Designing an antibody Fv against a DUF4189 domain-containing protein from Microcoleaceae

Target sequence: MKTISFFSLVIGTSTTVFLATPAFADWAAIAYSRTSGRHGAVAERSTSQEAAKSAINTCGKADCEVIAIDNTACIAVAADRNGTVGAASHPKWASDAAKMAVSNCNRTAKGYCQVISSICSNGGSSR

Starting design, numbered sequentially along each chain: VH: DVQLQESGPGLVKPSQSLSLTCTVTGYSKEYIDVENWIRQFPGNELEWMGYITLSGSAAYNPSLKSRISITRDTSKNQFFLQLNPVTTEDTATYYCARGLILPFMLGYWGQGTLVTVSA VL: DIKMTQSPSLMSASPGEKVTMTCSASSSRGLQYWYQQKPRSSPKPWIYLASLFNSGVPARFSGSGSGTSYSLTISSMEAEDAATYYCQQGDKRLSTFGAGTKLEIK

Predicted starting complex, target first:
């Protein structure tokens, strides 16, 4: 569960103007290395660029690449041992994103895909 | 190894309907089934027109919303563009494109088909 | 509604010169991409998420930026880099391209 803070600057003005600067830290990303099988999953980043770079850094290999990224949903990545990947998102449930990612991956890999990681942006559920 | 190919008439009269088909063949180790239409005007400007997902959900460029429809036939690996009515300002090269796993990243493009709207 | 402003519209560079082109977006919430297009070819994905490379992109290319301001840089121009480059930003409802920067070799 994440609390999203609006800074007081939003509150001190004429108000119904959403200052267009709500500082959501809502980006989530998953990176994966097809050669090593390592991954990196991050959430709660304020920009997609930070989420992507943090996921790659966490993944920790030269061939790491971002496979899933989103700011309103749960995301998941699945892979097999041969470098096939699939990804999916679900607006509410990480478990459903994971099932969908396995299904997407298996459209090519003939049933050998497993979940690598799932993670939610703000407002999602790990359930 | 994914390939996309646009097809349809190259000449359409003003006030009529433009209909194009995209046929998708081949296979990719990265699978996401979000199909897009993009057009390129004679001055080389690109305009994203819309997409359709595997489930059939579509999203459109607001500038085209009253005139555009994107549909698909998953049994034939095809998806379709309708634009109605057209004017001469709709003259462009029309591309179909498949998204990569990353949202809105257009990884695979067709060769494009020129559609001229002329009386 | 995302508006993309790309600058310059046309530039030329000699081999070995550093090249920089820019793209401004009206919103900082989207995902940022660059495409390369050569004559009689469809656009190709080139730089994704502002600064990450598509496979096969030469190391002399780099991307940078965040928020509403982005750039593409070629550290040392080569003849094969002559092309039109488009920036793109997308979110869940809308994708928008810049007008393009045509890069010519001198």
């Amino acid at each position: 569960m994440k609390t999203i803070s609006f800074f007081s600057l939003v509150i001190g003005t004429s108000t119904t103007v959403f200052l267009a600067t709500p500082a959501f830290a809502d980006w989530a990303a998953i990176a994966y290395s097809r050669t090593s099988g390592r991954h990196g999953a991050v959430a709660e980043r304020s920009t997609s660029q930070e989420a992507a770079k943090s996921a790659i850094n966490t993944c920790g290999k030269a061939d790491c690449e971002v496979i899933a990224i989103d700011n309103t949903a749960c995301i998941a990545v699945a892979a097999d041992r041969n470098g096939t990947v699939g990804a999916a998102s679900h607006p509410k449930w990480a478990s459903d994103a994971a099932k969908m990612a396995v299904s997407n991956c298996n459209r090519t890999a003939k049933g050998y895909c497993q979940v690598i990681s799932s993670i939610c942006s703000n407002g999602g559920s790990s359930r | 190894d994914v390939q996309l190919q646009e097809s349809g008439p190259g000449l359409v009269k003003p006030s009529q309907s433009l209909s194009l088909t995209c046929t998708v063949t081949g296979y990719s180790k990265e699978y996401i089934d979000v199909e897009n239409w993009i057009r390129q005007f004679p001055g080389n400007e690109l305009e994203w027109m819309g997409y359709i997902t595997l489930s059939g959900s579509a999203a459109y460029n607001p500038s085209l919303k009253s005139r555009i429809s994107i549909t698909r036939d998953t049994s034939k690996n095809q998806f379709f563009l309708q634009l109605n009515p057209v004017t001469t300002e709709d003259t462009a090269t029309y591309y179909c494109a498949r998204g990569l796993i990353l949202p809105f990243m257009l990884g695979y493009w067709g060769q494009g088909t020129l559609v001229t709207v002329s009386a | 509604d995302i508006k993309m402003t790309q600058s310059p519209s046309l530039m030329s560079a000699s081999p070995g010169e550093k090249v920089t082109m820019t793209c401004s977006a009206s919103s900082s919430r989207g995902l940022q991409y660059w495409y390369q297009q050569k004559p009689r070819s469809s656009p190709k994905p080139w730089i994704y998420l502002a600064s990450l490379f598509n496979s096969g992109v030469p190391a002399r290319f780099s991307g940078s930026g965040s928020g509403t301001s982005y750039s593409l840089t070629i550290s040392s121009m080569e003849a094969e880099d002559a092309a039109t480059y488009y920036c793109q930003q997308g979110d869940k409802r809308l994708s928008t391209f810049g007008a393009g920067t045509k890069l010519e070799i001198k």

Every structure here is a model, and every verdict on binding is a prediction drawn from it, not a measurement.

1. Is heavy-chain E30W predicted to harm or help the complex? Neither, so the starting design remains the reference. In CDR-H1, E30 forms a salt bridge with target R34 but lies near the like-charged E65. Tryptophan instead packs against target R34, E65, I67 and V85, while heavy-chain Y31 loses its hold on target R107. The broader packing may offset the losses.

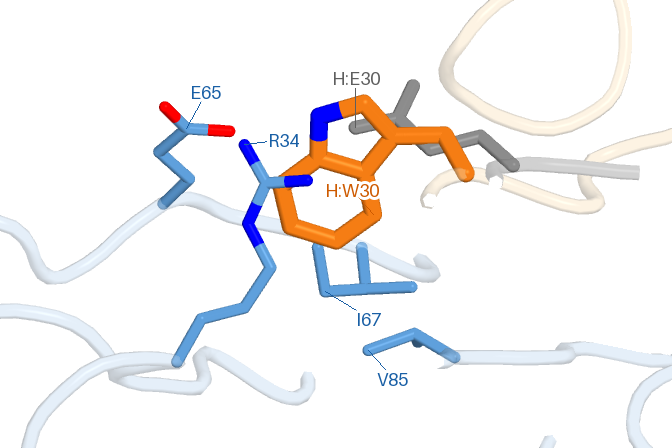
Heavy-chain E30W beside target R34, E65, I67 and V85, with the old side chain gray, the new one orange and target residues blue. Each close-up shows one of several predicted models, with close polar atoms joined by dashes; the discussion ignores those that don't recur across predictions.

2. Heavy-chain I101S would impair predicted recognition of the target: true? Not true; recognition improves, and this becomes the reference. In CDR-H3, isoleucine rests against target strand residues I67, V85 and A87. Serine trades that for a hydrogen bond to the I67 backbone, while heavy-chain L102 gains contact with I67 and heavy-chain E30 with V85. A smaller side chain may let its neighbours settle closer.

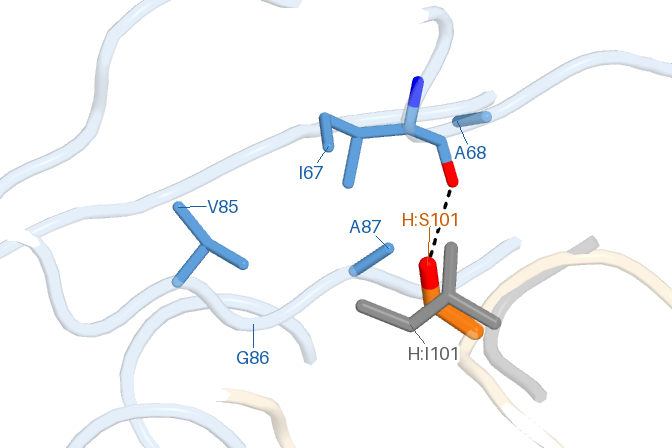
Heavy-chain I101S with target I67, V85 and A87.

3. Is light-chain K92H deleterious to predicted binding? Yes, and it is dropped. This CDR-L3 lysine forms a salt bridge with target D70 and a hydrogen bond with T72. Histidine still hydrogen-bonds to D70 but keeps neither original interaction. Being shorter and mostly uncharged, it is probably a poorer partner for the aspartate.

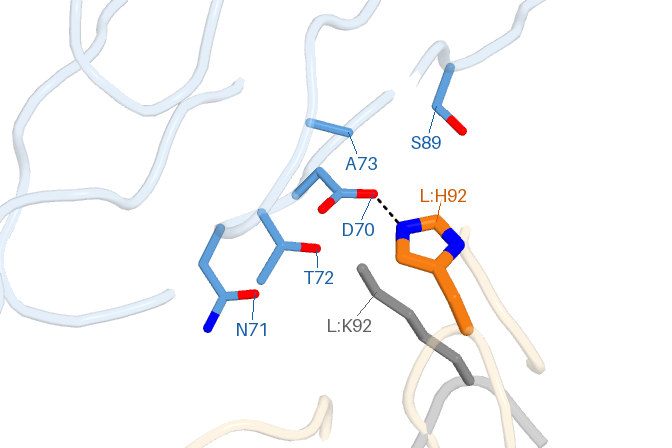
Light-chain K92H with target D70, N71 and T72.

4. Does heavy-chain L54Y help or hurt in the model? Neither, and the reference stays. Leucine and tyrosine both lie against R107 on a target helix, so the ring seems to do much the same job at this CDR-H2 position.

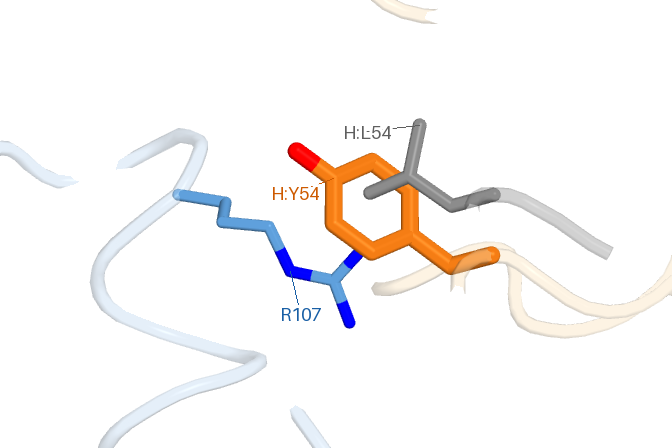
Heavy-chain L54Y beside target R107.

5. After heavy-chain S28E and S101I together, is the binder expected to attach better? No, less well, and both are discarded. Position 28 in CDR-H1 only grazes target T108 either way. Restoring isoleucine removes the hydrogen bond to the target I67 backbone, and heavy-chain L102 loses contact with target V66 and I67. That agrees with round 2, although S28E may share responsibility.

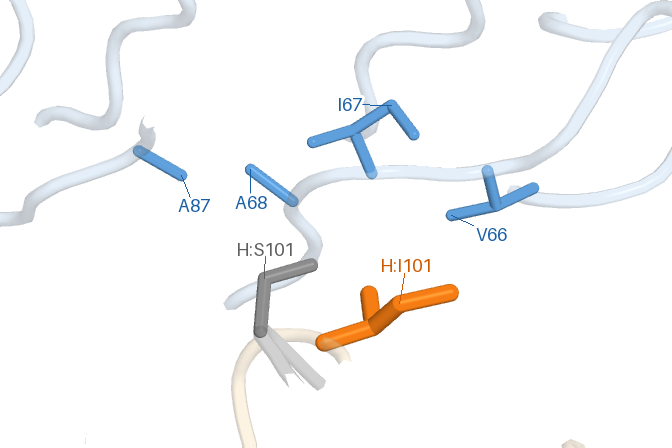
Heavy-chain S101I with target V66, I67, A68 and A87.

6. Is heavy-chain S28R harmful or helpful to the modelled complex? Harmful, so serine stays. Serine brushes target T108, whereas arginine finds no stable partner. Next door, heavy-chain K29 loses its backbone hydrogen bonds to target R34 and V85, suggesting that the larger residue unsettles CDR-H1.

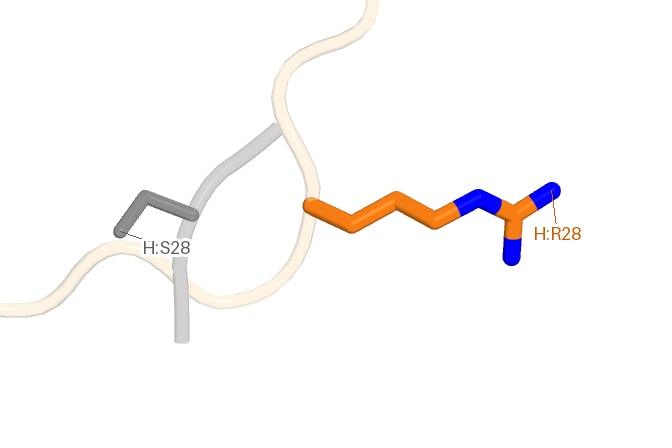
Heavy-chain S28R, with no target residue near enough to draw.

7. Light-chain R29Q would weaken predicted recognition: true? Not true; recognition holds steady, and the reference is unchanged. The CDR-L1 arginine forms a salt bridge with D26 in a target loop, while glutamine only skims target W27 and N71. This bridge apparently contributes little.

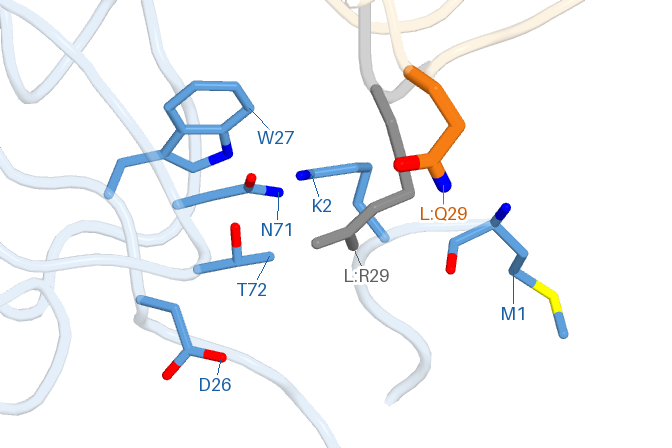
Light-chain R29Q near target D26, W27 and N71.

8. Is light-chain L52F deleterious to computed binding? Yes, and it is set aside. In CDR-L2, leucine spans target I56 on a helix and V66 on a strand. Phenylalanine touches only the helix, at A52, K53 and I56, and light-chain L49 loses contact with target A52. The ring may be too bulky, crowding out its neighbour.

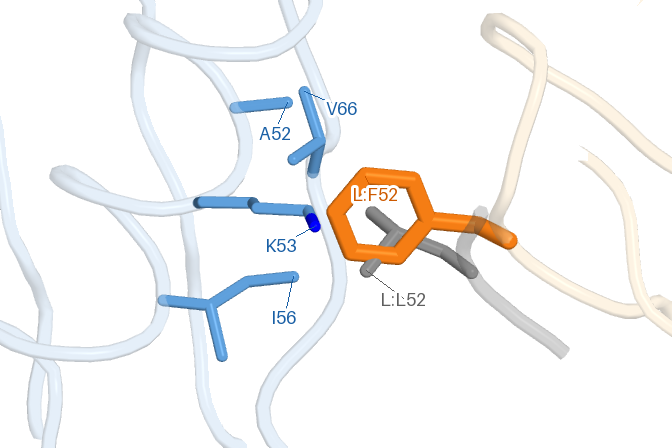
Light-chain L52F with target A52, K53, I56 and V66.

9. Do heavy-chain S101N and light-chain L52I together help or hurt the prediction? Neither, and they are not kept. Asparagine replaces serine's hydrogen bond to the target I67 backbone with bonds to E65 and the V66 backbone. Isoleucine keeps target I56 but loses V66, and heavy-chain E30 loses its bridge to target R34. Gains and losses may cancel, but the separate effects are unknown.

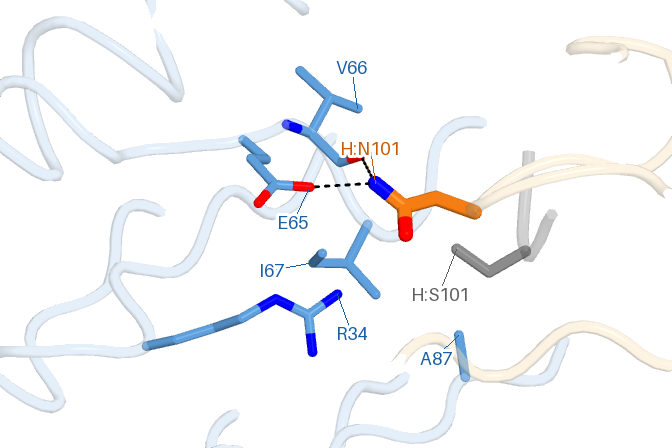
Heavy-chain S101N with target R34, E65, V66 and I67.

10. With heavy-chain Y31G, is the binder predicted to attach better than before? Yes, and this is the new reference. Tyrosine lies against target helix residues N104 and R107. Glycine gives that up but keeps the backbone-to-backbone hydrogen bond with target V85. Heavy-chain S101 also loses its bond to target I67, so the contacts do not explain the gain. Glycine's flexibility may ease the fit of CDR-H1 along the strand.

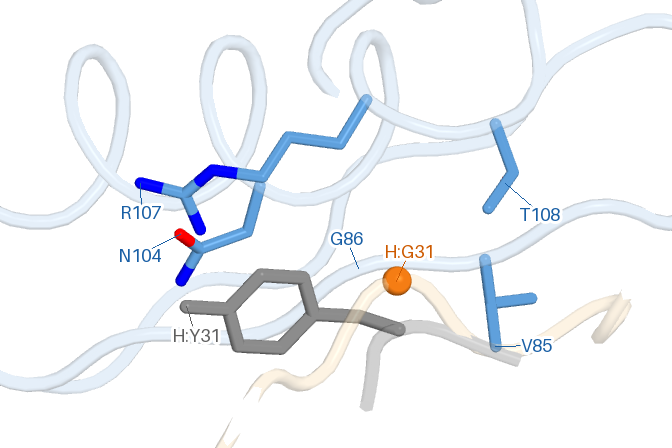
Heavy-chain Y31G with target V85, N104 and R107.

11. Is heavy-chain E30Q expected to harm or help the complex? It harms it greatly, so glutamate stays. Glutamine has a similar shape but no charge, and it loses both the salt bridge to target R34 and the packing against V85. Tryptophan, tolerated in the starting design, offered broad packing in exchange for the charge; glutamine seems to offer no such compensation.

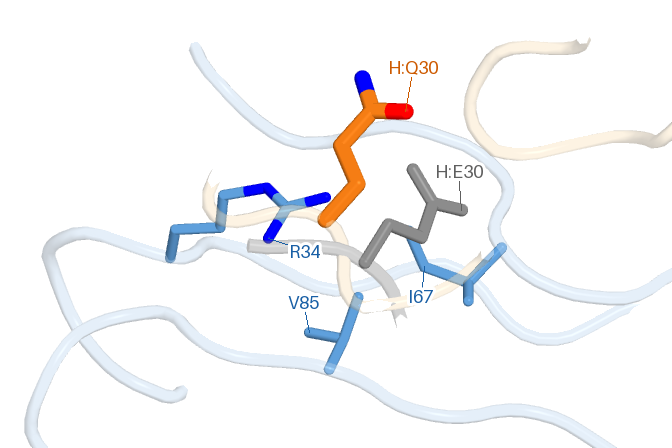
Heavy-chain E30Q with target R34, I67 and V85.

12. Light-chain S51N would impair modelled recognition: true? True, and severely, so it is rejected. This CDR-L2 serine has only a glancing contact with target K53, and asparagine has no lasting one. Light-chain Y48 loses its hydrogen bond to the target V66 backbone, and heavy-chain L102 loses contact with target I67. The local contacts cannot explain so large a drop; a shift of the loop might.

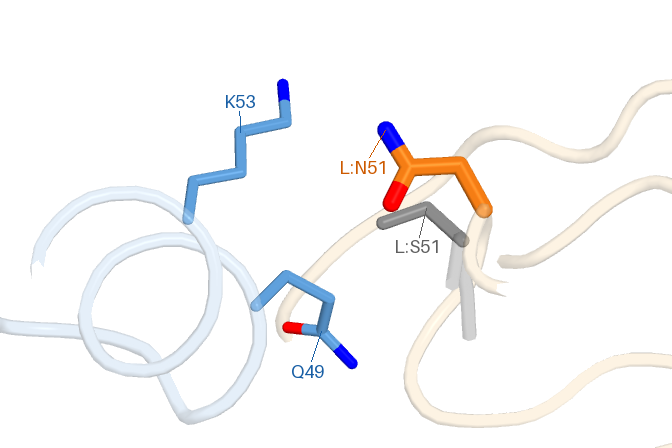
Light-chain S51N near target Q49 and K53.

13. Is heavy-chain Y27E deleterious to predicted binding? No, it is neutral, and the reference stands. The CDR-H1 tyrosine rests on target T108, while glutamate makes no persistent contact. That packing appears dispensable.

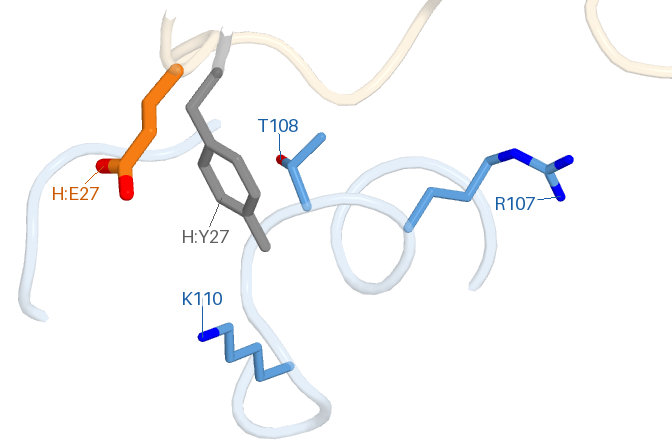
Heavy-chain Y27E near target R107, T108 and K110.

14. Does heavy-chain K29I help or hurt in the model? It hurts badly and is not kept. Lysine ties CDR-H1 to the target through backbone hydrogen bonds with R34 and V85, plus a side-chain bond to the N82 backbone. With isoleucine, the model finds no reliable binding arrangement. The branched, nonpolar side chain cannot bond to N82 and may also disturb the backbone pairing.

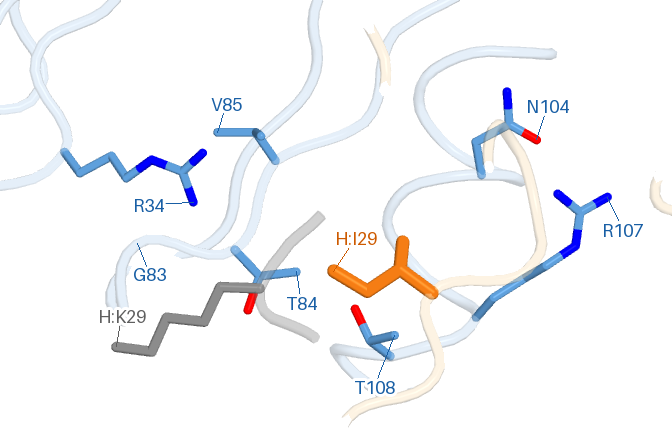
Heavy-chain K29I, laid onto the earlier design's pose, with target R34, G83, T84 and V85.

15. After heavy-chain L54Y and light-chain G30D, is the binder expected to attach better? Yes, and both enter the reference. Tyrosine lies against target R107, as leucine does. In CDR-L1, aspartate just reaches target S48, where glycine has no regular contact. Light-chain R29 regains its bridge to target D26, which had lapsed, while light-chain L52 loses target V66. L54Y alone is neutral in round 4, which hints at a role for G30D, but the background differs and G30D is never tested alone.

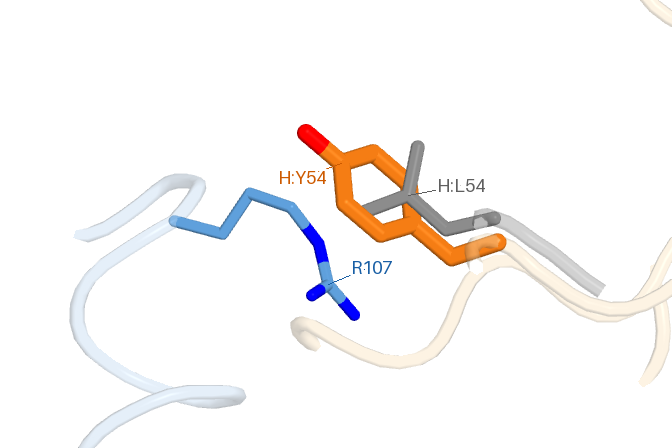
Heavy-chain L54Y beside target R107.

The round 15 design is the best overall, carrying heavy-chain Y31G, L54Y and I101S and light-chain G30D. It is predicted to bind far better than the start, with a confidently modelled interface.

Final design: VH: DVQLQESGPGLVKPSQSLSLTCTVTGYSKEGIDVENWIRQFPGNELEWMGYITYSGSAAYNPSLKSRISITRDTSKNQFFLQLNPVTTEDTATYYCARGLSLPFMLGYWGQGTLVTVSA VL: DIKMTQSPSLMSASPGEKVTMTCSASSSRDLQYWYQQKPRSSPKPWIYLASLFNSGVPARFSGSGSGTSYSLTISSMEAEDAATYYCQQGDKRLSTFGAGTKLEIK

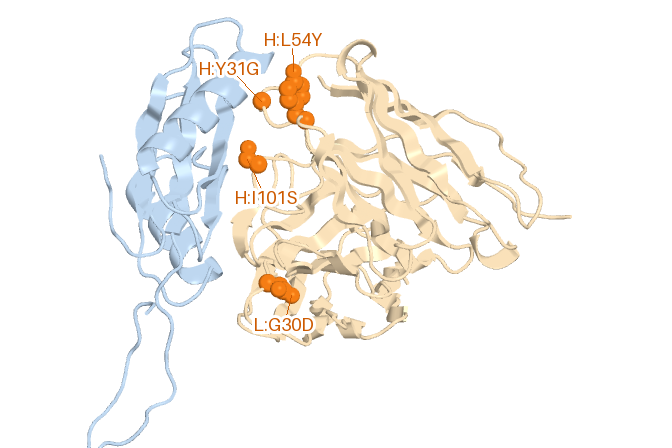
The whole final complex, with the target pale blue, the binder pale orange and side chains that differ from the start as orange spheres.

The predictions favor a CDR-H1 that pairs its backbone with target V85. That calls for lysine at heavy-chain 29 to reach target N82, glutamate at 30 to meet target R34, and glycine rather than tyrosine at 31. Along the target strand from V66 to I69, they favor a small polar residue at heavy-chain 101, with nonpolar packing from heavy-chain L102 and light-chain L49. Target D70 prefers lysine at light-chain 92, and target I56 suits an aliphatic side chain at light-chain 52.

Heavy-chain 27 and 54 and light-chain 29 appear more forgiving. The models argue most strongly against isoleucine at heavy-chain 29, glutamine at heavy-chain 30 and asparagine at light-chain 51. They also disfavor arginine at heavy-chain 28, phenylalanine at light-chain 52 and histidine at light-chain 92. Even the serines at heavy-chain 28 and light-chain 51, which hardly meet the target, seem best left small.